# Mutating a minibinder against a bacterial cyclic nucleotide-binding domain

The binder covered a patch of β-strands, their adjoining loops and part of a helix on a bacterial cyclic nucleotide-binding domain-containing protein. The strands offered largely hydrophobic side chains, and the helix several positive charges.

Target sequence: MNSINSLNSIKCACCDARSEDIRQAFSFLSAAETEELCSYLELREWPADAVVFKEGVSADDYVGFLIEGKLVVKNKTEYWDKNIIIAILEKGAMVGEGAFLDSGPRSNDVIAVEPSRLLTLSVRKMEELIAKNPTLAIKILKRMLYIMNKRLRKAGERISELL

Starting binder, 80 residues: RRRIVALIYKGPNKFGLILEDGEIDDDEPFTFDDLREMAIEYGYNDDDDDGEDLLDVINEMIRKLSKRELRRRRRRVRRR

This is the structural model for those sequences.
């Protein structure tokens, strides 16, 4: 018998992270809600300069919540053939929501500026959460919508500045 | 004379500048903390969730200030 279950129960996603970093990332949830959510999450780590998401790759579908480190989102400009920074993400930030929502390829390269840790939620785990606690799933989706709306509004402001 | 247009990632905790003609200025790269502290002085609201507004403030700052002024501000924030 494989002991995968005992390994998972020893190494929970939130147990290796500081409680203050967890609270910052999930400030929109109660402590009890955060504890329940953690059983659906996976902790992933990258060293400095590592590629967290590679543009065009469709191998993964998780959304991440940054609990340590800093990420930059890069986009290649055609004009100078250079990758410019289009977003800087700090602790508490959500990243990778596009592929999570539409099952499409990653939209941009995302790079760890320094050693970074994400709590990640896969589509499959979200489906499990919806089945077991739809109220909590709705809170997470509402938070994602809030963040996406904020990002869309900012993109619109940037376009207006070009005109 | 040449305006700064964007920030470029140069490696772990190293950020350079792109000028309007495409030239990269990375002789003395900024650190993330440099940029964050300079942005706060410039007007970045520290109660921003997860840094969503940080890059916008940095971009406004680097596009409005000269390279000389940016270096002066970097020196000031490093003294703290």
């Amino acid at each position: 018998m494989n002991s995968i279950n005992s390994l998972n129960s020893i190494k929970c996603a939130c147990c290796d992270a500081r409680s203050e970093d967890i609270r910052q990332a999930f400030s929109f949830l109660s402590a009890a809600e955060t504890e329940e959510l953690c059983s659906y999450l996976e902790l992933r780590e990258w060293p400095a300069d590592a590629v967290v998401f590679k543009e065009g790759v469709s191998a993964d579908d998780y959304v991440g919540f940054l609990i340590e480190g800093k990420l930059v989102v890069k986009n290649k400009t055609e004009y100078w053939d250079k990758n410019i920074i289009i977003a800087i993400l700090e602790k508490g930030a959500m990243v990778g929501e596009g592929a999570f929502l539409d099952s499409g390829p990653r939209s941009n390269d995302v790079i760890a500026v320094e050693p970074s840790r994400l709590l990640t939620l896969s589509v499959r785990k979200m489906e499990e959460l919806i089945a077991k606690n739809p109220t909590l799933a709705i809170k997470i989706l509402k938070r994602m919508l809030y963040i996406m709306n904020k990002r869309l509004r900012k993109a619109g402001e940037r376009i207006s500045e070009l005109l | 004379r040449r305006r700064i247009v964007a920030l470029i990632y140069k490696g772990p905790n190293k950020f350079g500048l792109i000028l309007e003609d495409g030239e990269i200025d990375d002789d003395e790269p900024f650190t993330f903390d440099d940029l964050r502290e300079m942005a706060i002085e410039y007007g970045y609201n520290d109660d921003d969730d997860d840094g969503e507004d940080l890059l916008d403030v940095i971009n406004e700052m680097i596009r409005k200030l000269s390279k000389r002024e940016l270096r002066r501000r970097r020196r000031r924030v490093r003294r703290r």

All structures were computed, not measured, so every effect on binding is a prediction. Each mutant was built on the best design so far and compared with it.

## 1. I18->L

Binder I18, in the second strand, lay against target W80 and I84. Versus the starting design, the I18->L mutant was predicted to be the stronger binder, and the mutation was carried forward. Leucine touched target W80 and K82, while binder I8 gained contact with target I84. Moving the side-chain branch may have let the neighboring strands settle better.

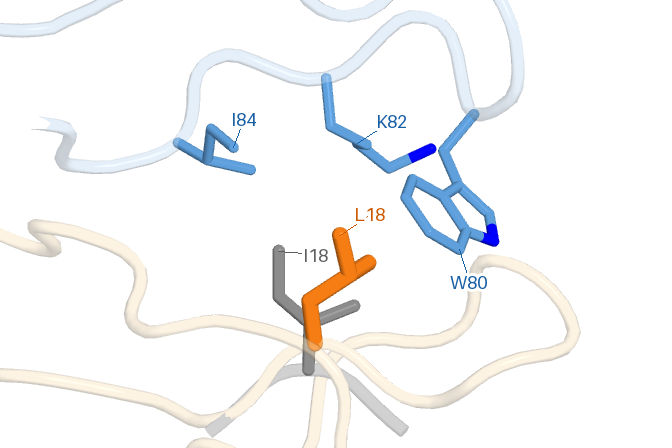
Binder I18->L near target W80, K82 and I84, with the old side chain gray, the new one orange and target residues blue. Each close-up shows one of several predicted models, with close polar atoms joined by dashes; the text follows the consensus of the predictions, so the two can differ.

## 2. F32->W and Y44->H

Binder F32, in the first helix, rested on target K70, I88 and E90, while loop residue Y44 only grazed E90. Where both mutations were made, predicted affinity was roughly preserved, and neither was kept. Tryptophan retained those partners, reached V113 and hydrogen-bonded to E90; histidine made no lasting contact. The site apparently had room for a larger ring.

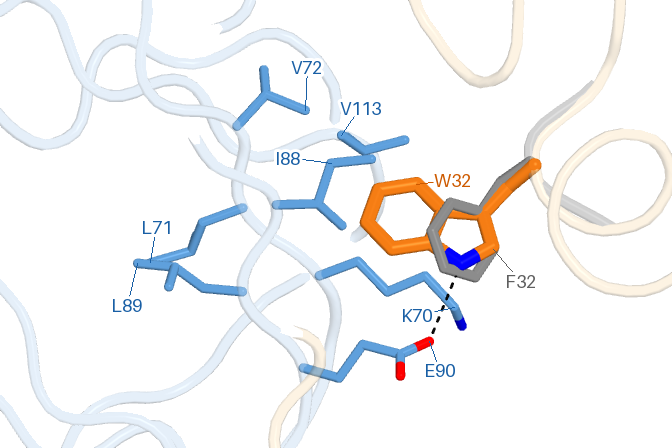
Binder F32->W with target K70, V72, I88, E90 and V113.

## 3. E20->M and L55->F

Binder loop residue E20 hydrogen-bonded through its backbone to target W80, and L55, in the second helix, covered target I85 through I88. On this prediction, the pair made binding little different, and it was set aside. Methionine kept the bond and added packing against W80, while phenylalanine covered the same stretch as leucine. The extra hydrophobic bulk seemed tolerated, without net benefit.

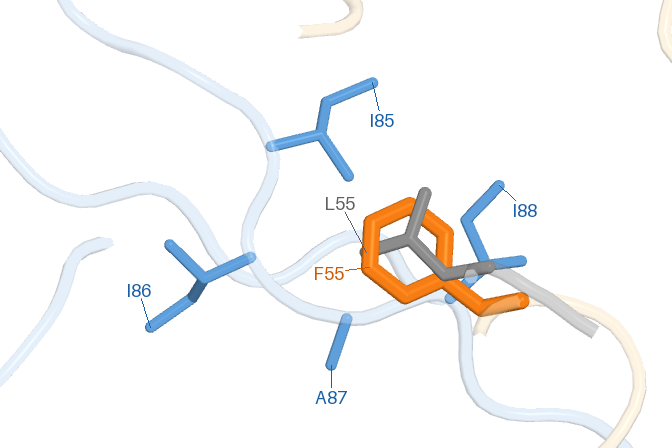
Binder L55->F beside target I85, I86, A87 and I88.

## 4. K10->A

Binder K10, in the first strand, had no persistent partner on the target. The K10->A mutant's modeled engagement with the target intensified, making it the best design so far. Alanine also lacked a partner, but binder Y9 gained a backbone hydrogen bond with target N83 and contact with K74, while releasing D49 and V72. Binder I8 also reached N83. The benefit was probably indirect, through better strand pairing.

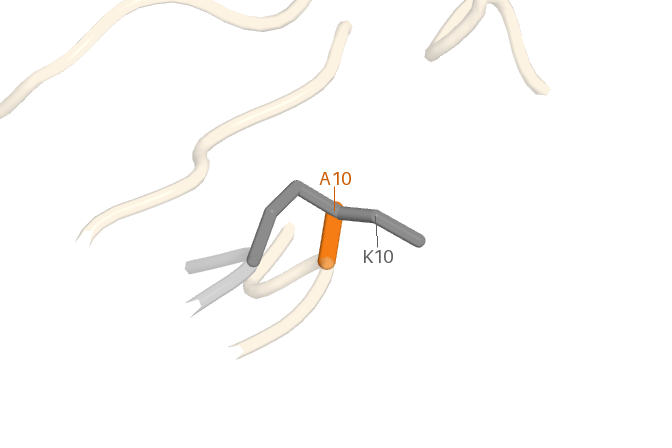
Binder K10->A, with no target residue close enough to be drawn.

## 5. D53->Q

Binder D53, in the second helix, formed a salt bridge with target K154. With the best design so far as the baseline, D53->Q left predicted affinity about level and was not retained. Glutamine made no sustained contact, and binder E52 switched its salt bridge from target R151 to K150. The D53 bridge appeared dispensable when the replacement was polar, perhaps because other acids remained nearby.

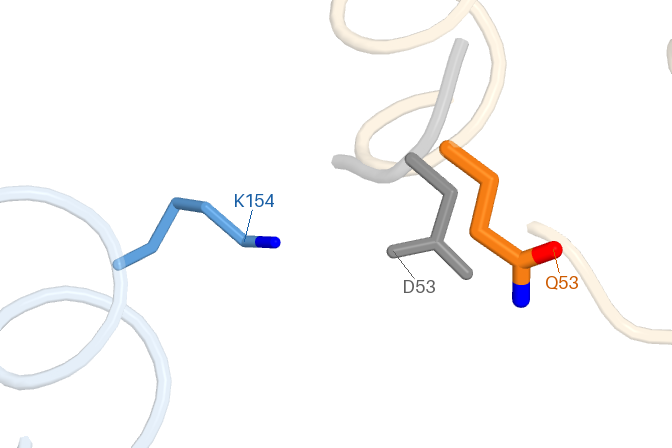
Binder D53->Q near target K154.

## 6. P12->F

Binder P12, in the loop following the first strand, sat against target D49. Versus the best design so far, the P12->F mutant was predicted to be a far weaker binder and was dropped. Phenylalanine still touched D49 and added a backbone hydrogen bond to it, but the binder shifted and its I8 and Y9 lost hold of target N83. Proline's rigidity may have shaped the turn supporting that strand pairing.

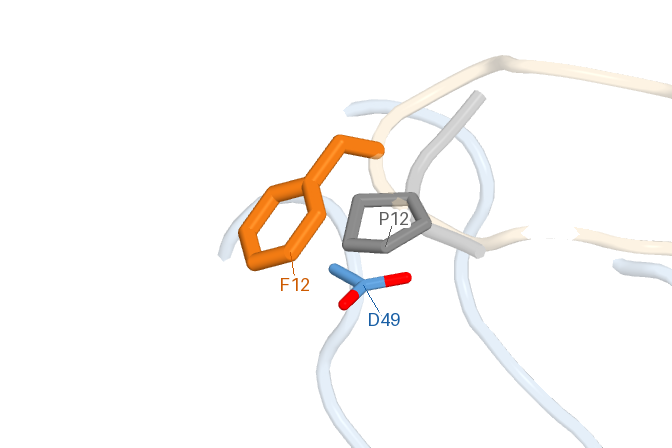
Binder P12->F next to target D49.

## 7. D50->N

Binder loop residue D50 shared a backbone hydrogen bond with target E90 and touched A93. Where D50->N was made, computed affinity was largely preserved, and the mutation was not adopted. Asparagine kept both contacts, met target K91 and G92, and hydrogen-bonded to Q24 and the G92 backbone. These additions brought no clear gain, but suggested that the position did not need a charge.

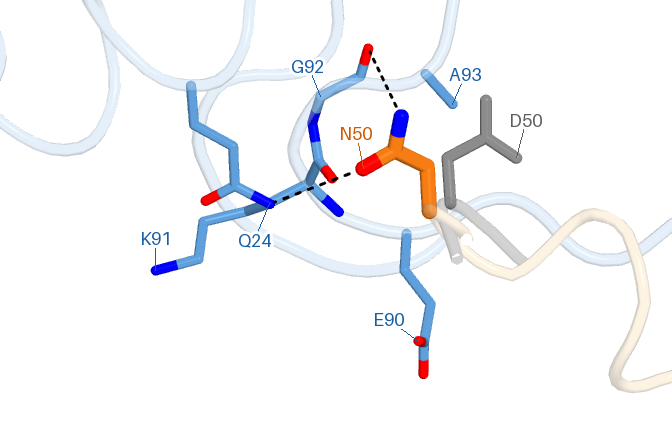
Binder D50->N among target Q24, E90, K91, G92 and A93.

## 8. D53->W and L55->Y

Binder D53 paired with target K154, and L55 lay along target I85 through I88. On this prediction, the two mutations made binding much weaker, and both were discarded. Tryptophan gave up the salt bridge and leaned on target K150; tyrosine kept leucine's partners and hydrogen-bonded to the I85 backbone. Binder D50 lost its backbone bond with target E90, which passed to G51. The two large rings may have displaced this segment, though neither could be blamed individually.

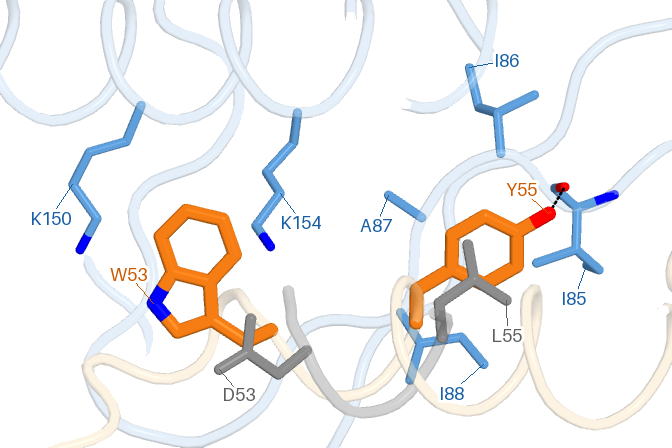
Binder L55->Y and D53->W with target I85 through I88, K150 and K154.

## 9. L7->S

Binder L7, in the first strand, met target I85 through both backbone hydrogen bonding and side-chain packing. The L7->S mutant's predicted engagement faded, so leucine stayed. Serine retained the backbone bond but lost the packing, suggesting that the paired strands also benefited from hydrophobic cover over I85.

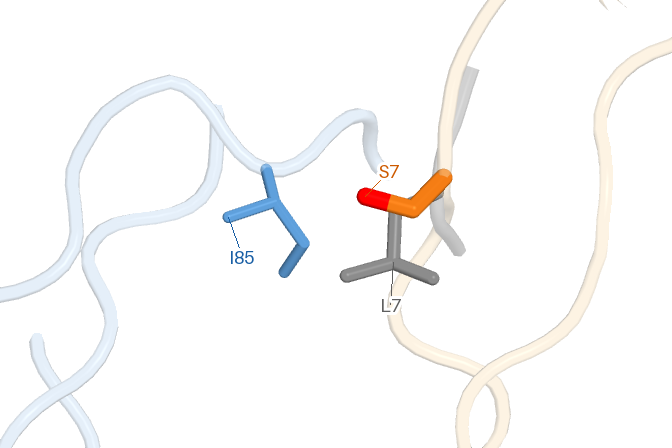
Binder L7->S beside target I85.

## 10. D53->L

Binder D53 still held its salt bridge to target K154. Against the baseline of the best design so far, D53->L lowered predicted affinity and was not kept. Leucine merely brushed K154. Since glutamine had been tolerated, loss of charge alone was an unlikely explanation; a hydrophobic group probably suited these charged surroundings poorly.

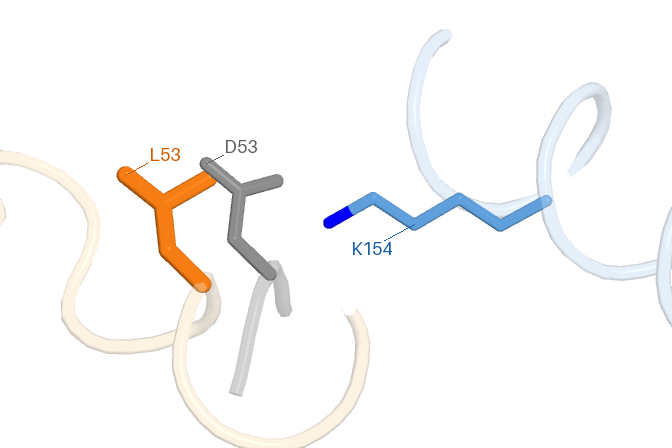
Binder D53->L near target K154.

## 11. F32->Q

Binder F32 by now contacted target K70, V72, I88 and V113. Versus the best design so far, the F32->Q mutant was expected to be a much weaker binder and was abandoned. Glutamine retained only K70, and a new salt bridge from binder D33 to that lysine did not compensate. A flexible polar side chain apparently could not cover the hydrophobic patch as a ring did.

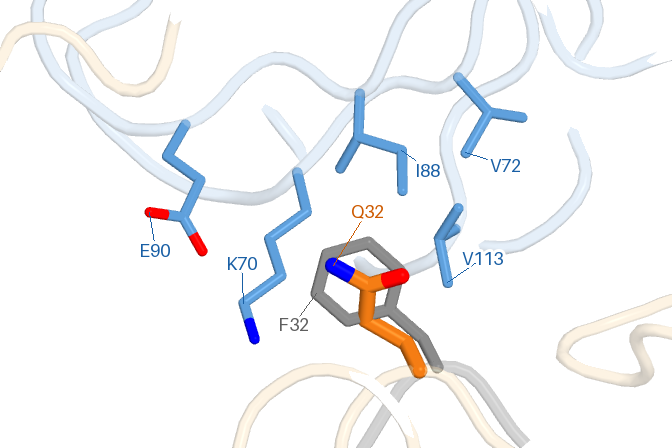
Binder F32->Q with target K70, V72, I88, E90 and V113.

## 12. Y9->P

Binder Y9 touched target K74, I85 and I111 and shared a backbone hydrogen bond with N83. Where Y9->P was made, modeled affinity was approximately preserved, and tyrosine was left in place. Proline, which has no backbone NH, lost that bond and the I111 contact but rested against K74, N83 and I85. New contacts from binder V5 and L18 to target W80 may have offset the losses.

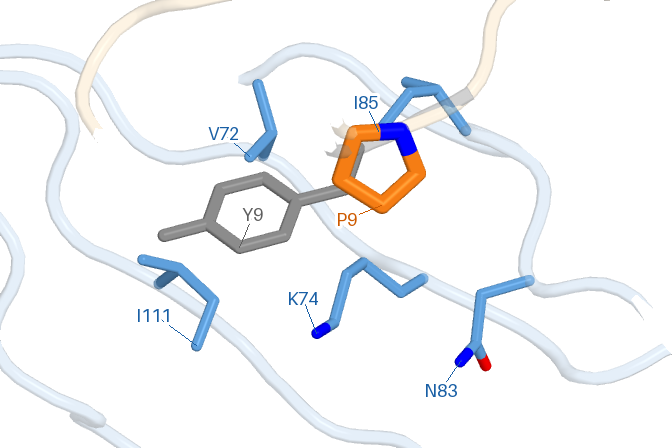
Binder Y9->P among target V72, K74, N83, I85 and I111.

## 13. D50->M and E52->R

Binder D50 contacted target E90 and A93, while E52 lay against target K150, R151 and K154, forming a salt bridge with R151. On this prediction, the pair made binding far weaker, and it was rejected. Neither new residue kept a stable contact. Arginine may have been repelled by the basic helix, or methionine may have unseated the loop; their effects were not separated.

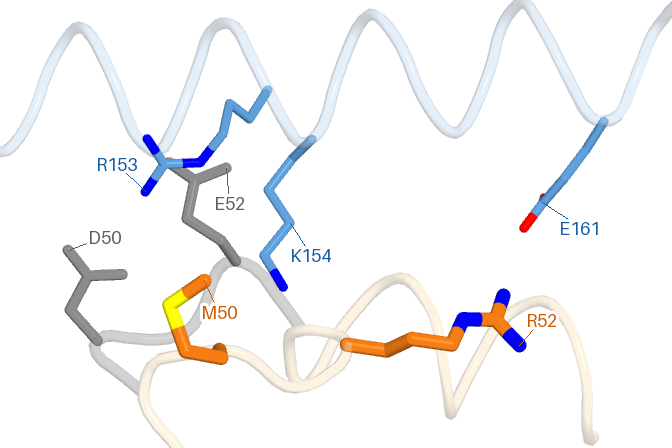
Binder E52->R and D50->M near target R153, K154 and E161, with the old binder laid onto the new pose.

## 14. L18->S

Binder L18 at this stage touched target K82 and I84. The L18->S mutant's predicted engagement remained about steady, and leucine was retained. Serine only skimmed K82, so the contacts did not explain this tolerance. The earlier gain at this position may have owed more to removing isoleucine than to leucine's own packing.

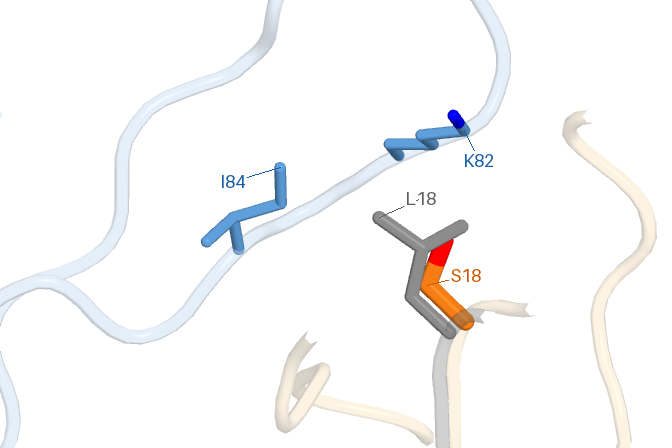
Binder L18->S near target K82 and I84.

## 15. F32->Y and D50->T

Binder F32 covered target K70, V72, I88 and V113, and D50 contacted target E90 and A93. With the best design so far as the baseline, the pair raised predicted affinity, and both mutations were kept. Tyrosine preserved the ring's contacts and added a hydrogen bond to E90. Threonine maintained the backbone bond with E90 and touched G92 and A93. Either could have helped, although similar additions by tryptophan and asparagine had come with no clear gain.

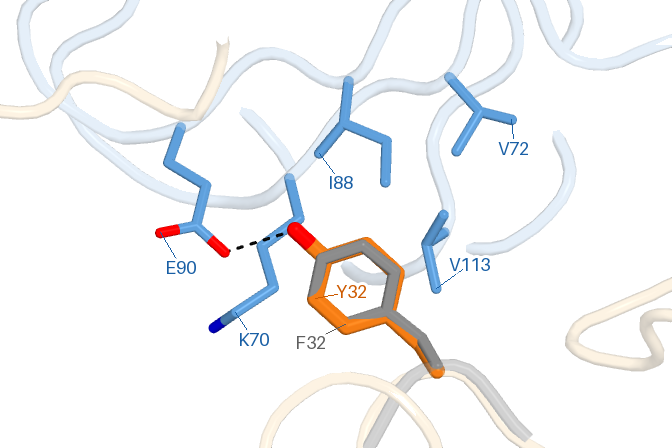
Binder F32->Y with target K70, V72, I88, E90 and V113.

## The resulting design

The best design overall combined K10->A, I18->L, F32->Y and D50->T. It was predicted to bind far better than the starting design, with a confidently modeled interface.

Final binder: RRRIVALIYAGPNKFGLLLEDGEIDDDEPFTYDDLREMAIEYGYNDDDDTGEDLLDVINEMIRKLSKRELRRRRRRVRRR

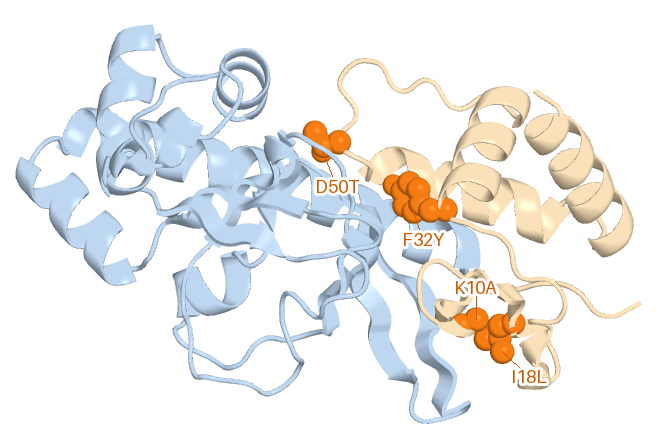
The final complex, with the target pale blue, the binder pale orange and side chains that differ from the start as orange spheres.

## What the predictions favored

The predictions favored a binder strand paired with target N83 and I85, with a hydrophobic side chain at binder position 7 and proline at 12 in the following turn. An aromatic ring at binder position 32 suited the target's V72, I88 and V113 patch, and leucine or phenylalanine at 55 covered target I85 through I88. Compact polar residues at binder position 50 maintained the backbone bond with target E90. Facing target R151 and K154, the preferred designs kept acids at binder positions 52 and 56 and an acidic or neutral polar residue at 53. Alanine was preferred to lysine at binder position 10, while 9 and 18 were more permissive.

The substitutions to avoid, on these predictions, were serine at 7, phenylalanine at 12, glutamine at 32 and leucine at 53, along with the combinations D53->W with L55->Y and D50->M with E52->R. Added contacts alone were an unreliable guide to predicted binding.